Substitutions in a minibinder against a Vibrio conjugal transfer protein

The starting design was a three-helix minibinder of 66 residues, modelled with its first two helices lying against a conjugal transfer protein from Vibrio. All structures and binding outcomes here were computed, not measured.

Target: MMDIDQYSHCIYQVHPTTIEQVIKNESNFRPLAINVNALPNQKPPRITQPKTKQEAIQLANYYVSLGHSVDLGLMQINSKNLAPFGVSIADMFTPCKNIHVGSSILFQAISAPSKSIQNQALRCKSPCLTTTPAVRIEDLEMGMSKST

Starting design: NLTFLEVLVGVVEAVKAAGIPVSEKLVRKVAQKLFGMGMPNPTSEEERREFARLTVELFREELAKQ

Folding the sequences together gives this model.
């Protein structure tokens, strides 16, 4: 089992226990885990999980080039969330960078002003896991450096 | 298809939109309960809604202990 304590310096302002549980649920501690999201009205592609970082990068880049989004690495960071953080697909297969981005996303949700996200939470741009339309992950990923 | 992180973030934002204060400690306690229940990653819209409903209920339960 991965020891989250060796990555504690990578975590941005969220308790390591929380991050460890997210990693377990998202990837079962597999740093090269990839999930390819389906295109509209299509089945998700079946893929063989990569065994090396080079394979992971090539596979992720391939499906992005076809118009898919992909979920990457330990915390399953979606490829559409990378630009606001200035990171690459390759970076997401580096545990420390993956954890830093994932914890930053969660920290922003916790710490954001309630007024600025209240209307966004009620007007989700994609299916969310609330009982009403909720904020899309796209809106969350833009919150750090969002501009019109 | 939403990841567990995306679900947790979305519920935190919805709970805050409902006027319920959310702290990192509260999120940690709720997440620990979710993981202790062994919830799988939701794969359907119905499963995602049930997961979100459960998560909101856990937030309310933890807040009631203040």
């Amino acid at each position: 089992m991965m020891d989250i304590d060796q990555y504690s310096h990578c975590i941005y302002q969220v308790h390591p226990t929380t991050i460890e549980q997210v990693i377990k649920n998202e990837s079962n501690f597999r740093p090269l885990a990839i999930n390819v999201n389906a295109l509209p009205n299509q089945k998700p592609p079946r893929i063989t999980q990569p065994k090396t970082k080079q394979e992971a990068i090539q596979l992720a880049n391939y499906y992005v080039s076809l118009g898919h989004s992909v979920d990457l690495g330990l915390m399953q960071i979606n490829s559409k969330n990378l630009a606001p953080f200035g990171v690459s697909i390759a970076d997401m297969f580096t545990p420390c960078k993956n954890i830093h981005v994932g914890s930053s996303i969660l920290f922003q949700a916790i710490s954001a002003p309630s007024k600025s996200i209240q209307n966004q939470a009620l007007r989700c741009k994609s299916p969310c896991l609330t009982t009403t339309p909720a904020v899309r992950i796209e809106d969350l990923e833009m919150g750090m450096s969002k501009s019109t | 298809n939403l990841t567990f992180l995306e679900v947790l973030v979305g519920v935190v934002e919805a709970v805050k939109a409902a006027g319920i204060p959310v702290s990192e400690k509260l999120v940690r306690k709720v997440a620990q309960k979710l993981f202790g229940m062994g919830m799988p990653n939701p794969t359907s819209e119905e499963e995602r809604r049930e997961f979100a409903r459960l998560t909101v209920e856990l937030f309310r339960e933890e807040l009631a202990k203040q």

On binder helix 1, L5, L8, V9 and V12 covered a hydrophobic patch formed by target L106, A109 and I110. At one end, binder T3 and the backbone of F4 and L5 hydrogen-bonded to target E26. At the other, binder K16 bonded to the backbone of target A109, I110 and A112. Helix 2 ran past target H15, T17, Q21 and N25. This was the first working design, a title that passed only to a variant predicted to improve on it.

With E to L at position 6, predicted binding strength fell far below that of the working design. Binder E6, on helix 1, had sat near the like charge of target D71, so removing it might have relieved a repulsion. The variant could not be placed reliably, however, and the old contacts did not explain the loss.

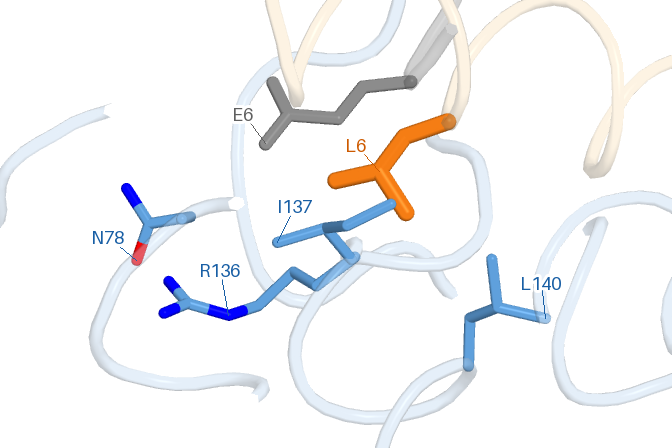
E to L at position 6, overlaid on the earlier pose, with the old side chain gray, the new one orange and target N78, R136, I137 and L140 blue. Only one of the repeated predictions is pictured each time, with dashes for its possible hydrogen bonds; the text counts only contacts that most of the models share.

The form with F to L at position 4, G to P at position 38 and F to K at position 51 was predicted to grip about as tightly as the working design. In a shifted pose, binder L4 kept the backbone bond to target E26 and the packing on N25, but no longer packed against V22 or E26. The ring therefore seemed dispensable. Positions 38 and 51 had no lasting target contact before or after.

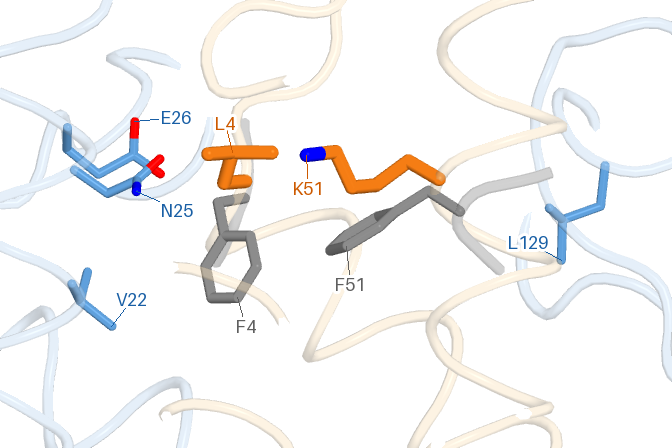
F to L at position 4 and F to K at position 51, with target V22, N25, E26 and L129.

Next to the working design, a variant with F to I at position 4, L to F at position 5 and F to I at position 35 was predicted to bind worse. No dependable pose emerged. Binder L5 had rested on target L106, and binder F4 and F35 both on target N25, so reshaping all three may have spoiled the fit.

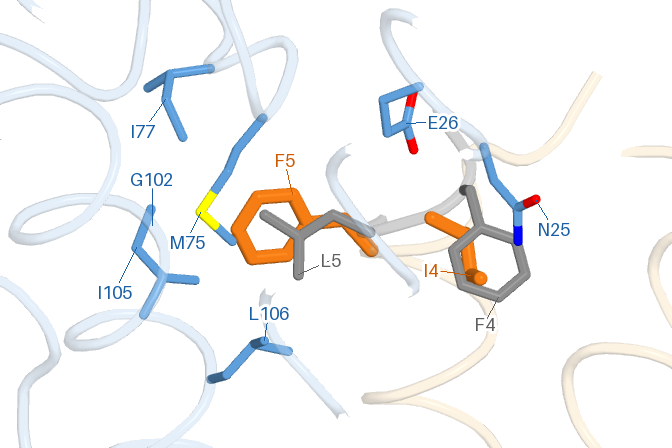
L to F at position 5 and F to I at position 4, with target N25, E26 and L106.

K to Y at position 16 with A to M at position 52 was expected to bind less avidly. Its placement was uncertain, leaving unknown whether position 52 still met target L129. Tyrosine probably could not reproduce the bonds from lysine's ammonium group to the target backbone, though neither substitution was tried alone.

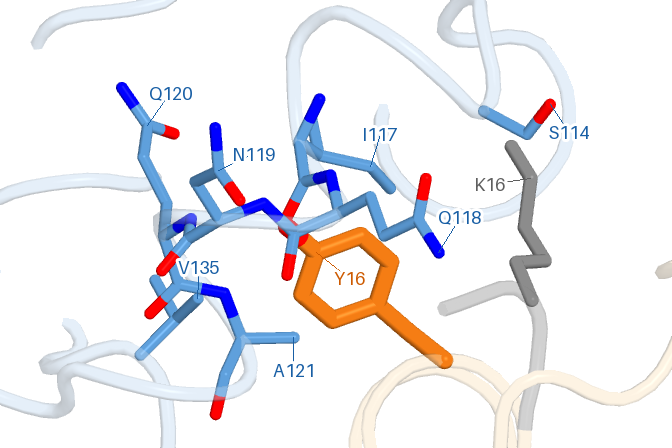
K to Y at position 16, overlaid on the earlier pose, with target S114, I117 and Q120.

Combining E to L at position 6, V to W at position 9 and F to Y at position 35 was predicted to weaken binding greatly. Again there was no trustworthy pose. Tryptophan may have been too bulky where binder V9 met target L106 and A109, but the position 6 substitution had already caused a large drop by itself.

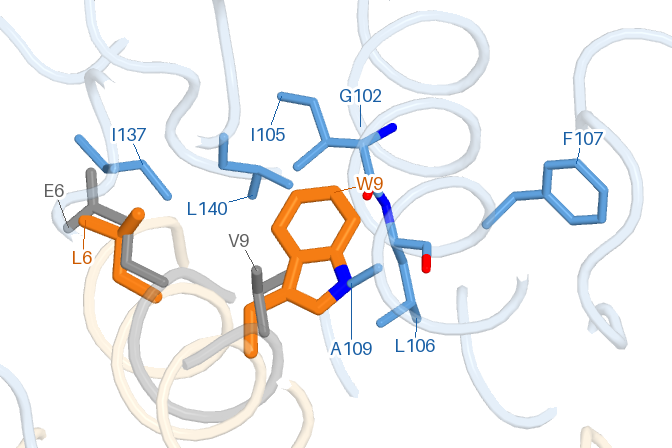
V to W at position 9 and E to L at position 6, overlaid on the earlier pose, with target I105, L106 and A109.

Were F to N at position 4 and E to Y at position 24 adopted, the target would be held more weakly, by prediction. Binder F4 had packed against target V22, N25 and E26, while binder E24 had bonded to the backbone of target H15. Either loss could have mattered, but the new pose was too uncertain to tell.

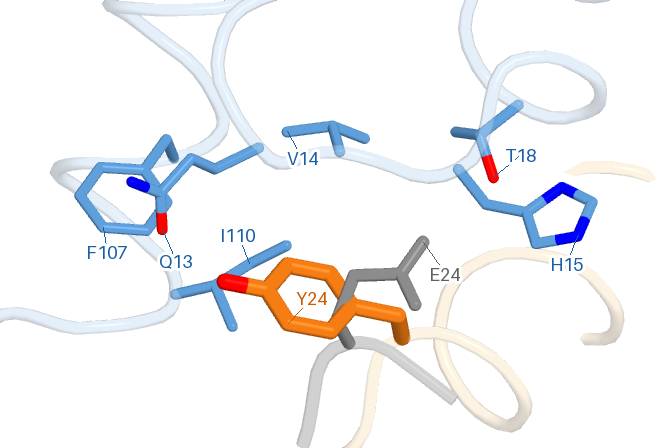
E to Y at position 24, with target V14, H15, T18 and I110.

For F to Y at position 4, K to R at position 16 and F to Y at position 35, computed binding strength was about level with the working design. Binder Y4 added a hydrogen bond to target Q21, and binder R16 preserved lysine's bonds to the target backbone. As the pose moved, binder R28 gained a bond to target T18, but binder Y35 only grazed target N25 and binder V27 left target I110. Gains and losses apparently cancelled.

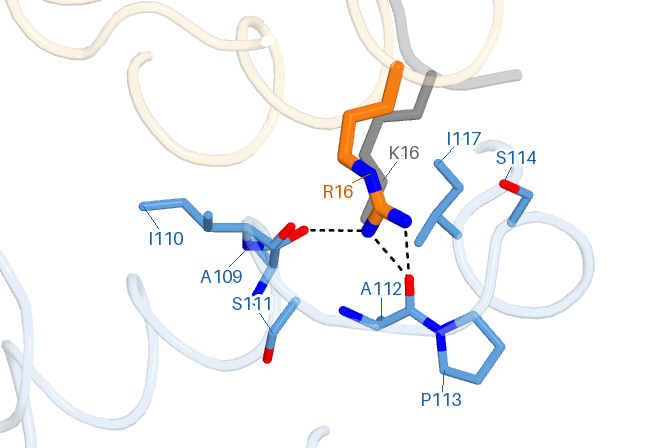
K to R at position 16, with target A109, I110, A112 and I117.

The form carrying L to Q at position 2, V to I at position 7 and V to Y at position 56 was modelled to grip more tightly. On helix 3, binder Y56 reached target L140, where valine had made no stable contact. Positions 2 and 7 lost faint contacts with target P127 and L129, and in the altered pose binder T3 lost its bond to target E26. The longer aromatic side chain was a plausible, though unisolated, source of the gain. This became the working design.

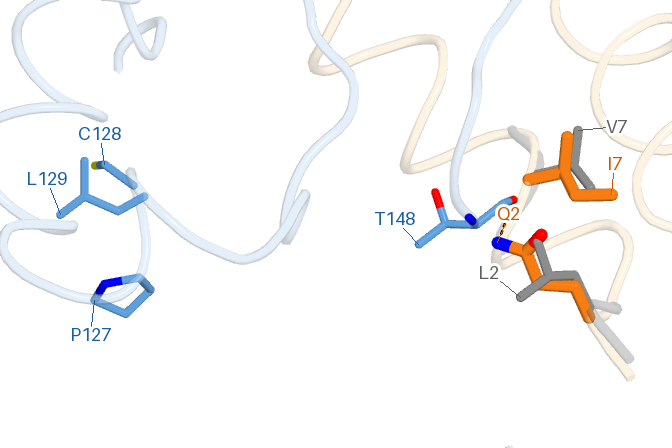
L to Q at position 2 and V to I at position 7, with target P127, C128 and L129.

Against that design, F to S at position 4, K to R at position 16 and A to L at position 18 gave far worse predicted binding. Binder S4 hydrogen-bonded to target N25 but lost the ring's packing, and binder R16 missed the backbone of target I110. Binder L18 gained packing on target I137. Since arginine had been tolerated in another combination, suspicion fell more on the small, polar serine.

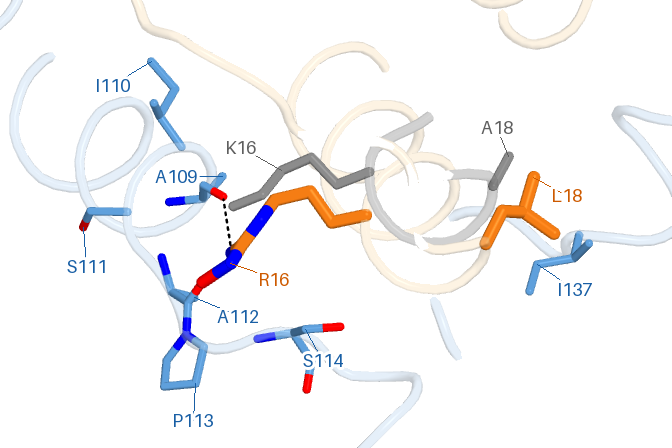
K to R at position 16 and A to L at position 18, with target A109, A112, P113 and I137.

A to S at position 17 was expected to bind about as well as the working design. Alanine had brushed target S114 and I137, and serine brushed only S114, consistent with a peripheral site that accepted either small residue.

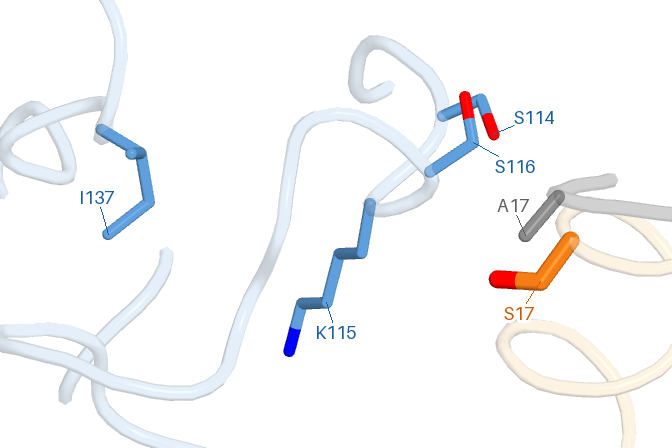
A to S at position 17, with target S114 and I137.

A to M at position 14 with A to I at position 17 was predicted to weaken binding. Binder A14 had lightly touched target V135, I137 and L140, whereas methionine found no steady partner and binder I17 met target Q120. The pose moved, perhaps because this side of helix 1 had little room for added bulk.

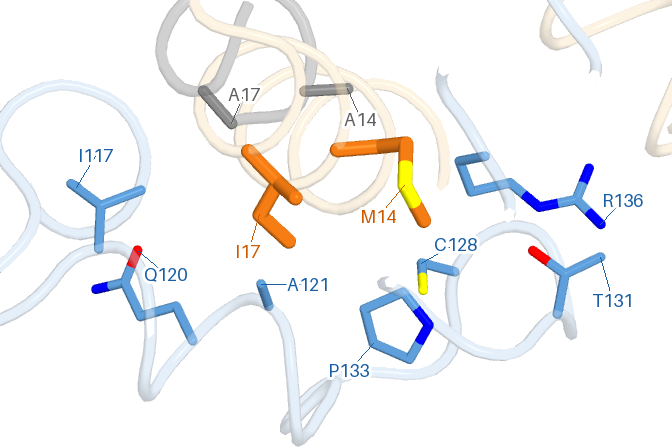
A to I at position 17 and A to M at position 14, with target I117, Q120 and R136.

With N to K at position 41, the calculations had the target held far more tightly. In the binder loop after helix 2, asparagine had hydrogen-bonded to target N25. Lysine instead lay against target E26 and formed a salt bridge with it. That charge pairing probably drove the gain, even though the pose shifted and binder E24 lost contact with target V14 and T18. The substitution was carried forward.

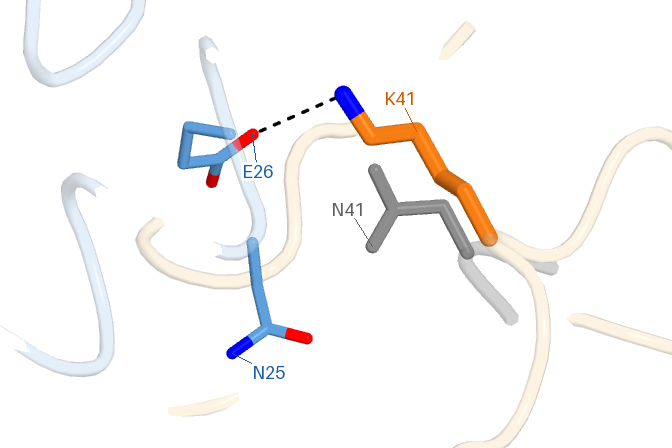
N to K at position 41, with target N25 and E26.

For Q to S at position 32 with K to T at position 41, predicted binding strength was far lower than for the new working design. Binder Q32 had skimmed target Q21, and serine's backbone now bonded to it. Binder T41, short and uncharged, lost the salt bridge to target E26, the likeliest reason for the drop.

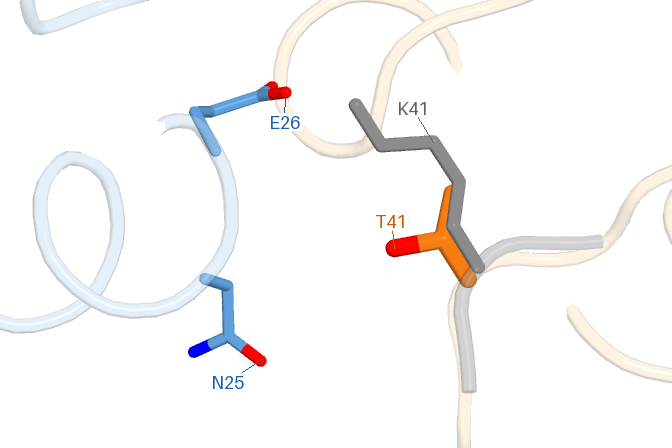
K to T at position 41, with target N25 and E26.

The form with V to A at position 30 was computed to grip less tightly. Neither residue held a target contact, but the pose changed, and binder R28 lost a hydrogen bond to target H15 while binder Q32 met target T17. The effect was presumably indirect, perhaps through looser support of helix 2.

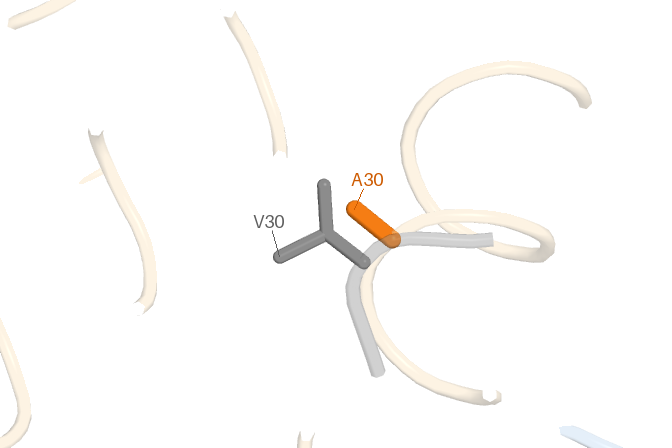
V to A at position 30, with no target residue near enough to draw.

Beside the working design, T to A at position 55 was predicted to bind about equally well. Neither side chain engaged the target from this helix 3 site, and a shift that brought binder E24 against target V14 made no evident difference.

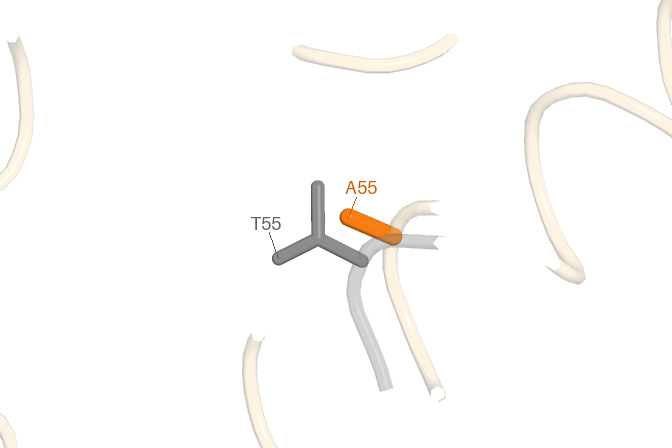
T to A at position 55, with no target residue near enough to draw.

Q to M at position 2 with F to M at position 4 was expected to bind more avidly. Position 2 still had no persistent target contact. Binder M4 kept the packing on target N25 and the backbone bond to E26, but stopped packing against E26. Flexible methionine may have let the binder settle into its shifted pose, although the contacts did not explain the gain. Both substitutions entered the working design.

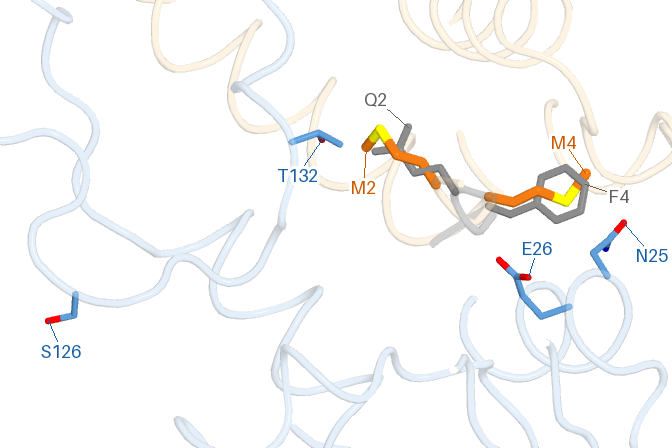
F to M at position 4 and Q to M at position 2, with target N25, E26, S126 and T132.

K to Q at position 16 with F to N at position 35 was predicted to weaken binding sharply. Binder Q16 still bonded to the backbone of target A109 and I110 but lost A112 and S114. Binder N35 bonded to the backbone of target Q21 but gave up packing on V22 and N25. Losing the charge, the ring or both could have been responsible.

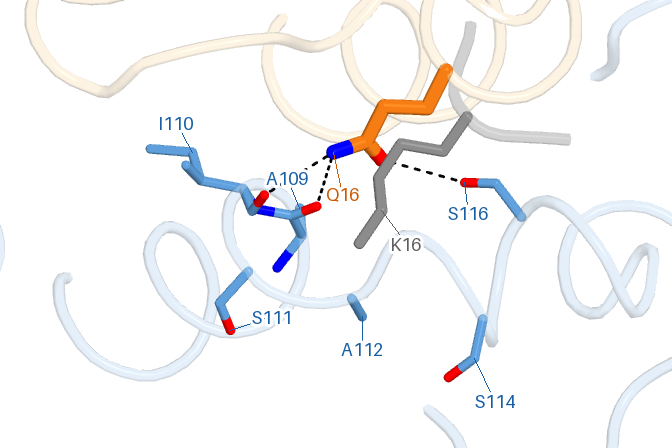
K to Q at position 16, with target A109, I110, A112 and S114.

The best design overall differed from the start by M2, M4, I7, K41 and Y56. It was predicted to bind far better, with a confidently modelled interface.

Final design: NMTMLEILVGVVEAVKAAGIPVSEKLVRKVAQKLFGMGMPKPTSEEERREFARLTYELFREELAKQ

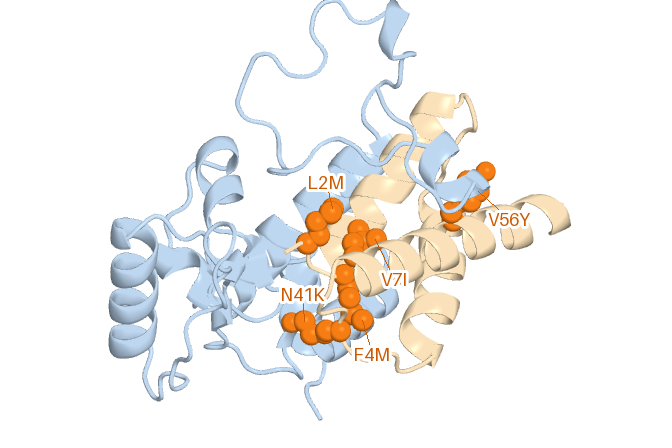
The final complex, with the target pale blue, the binder pale orange and side chains that differ from the start as orange spheres.

The predictions favored a binder that covered target L106, A109 and I110 with aliphatic side chains at positions 8, 9, 12 and 27, between two polar anchors. One anchor engaged target E26 through the backbone of binder positions 4 and 5 and through lysine at 41, the clearest single gain. The other was a long, positively charged residue at 16, facing the target backbone from A109 to A112.

On evidence from combined substitutions, they also favored methionine or another sizeable residue at 4, phenylalanine at 35 against target Q21, V22 and N25, and tyrosine at 56, which ended up packed on target I137 and L140 and hydrogen-bonded to E141. Combinations with small polar residues at 4 or 35, or extra bulk at 5, 9 or 14, were disfavored. So were leucine at 6 and alanine at 30, each costly on its own although the contacts gave little warning.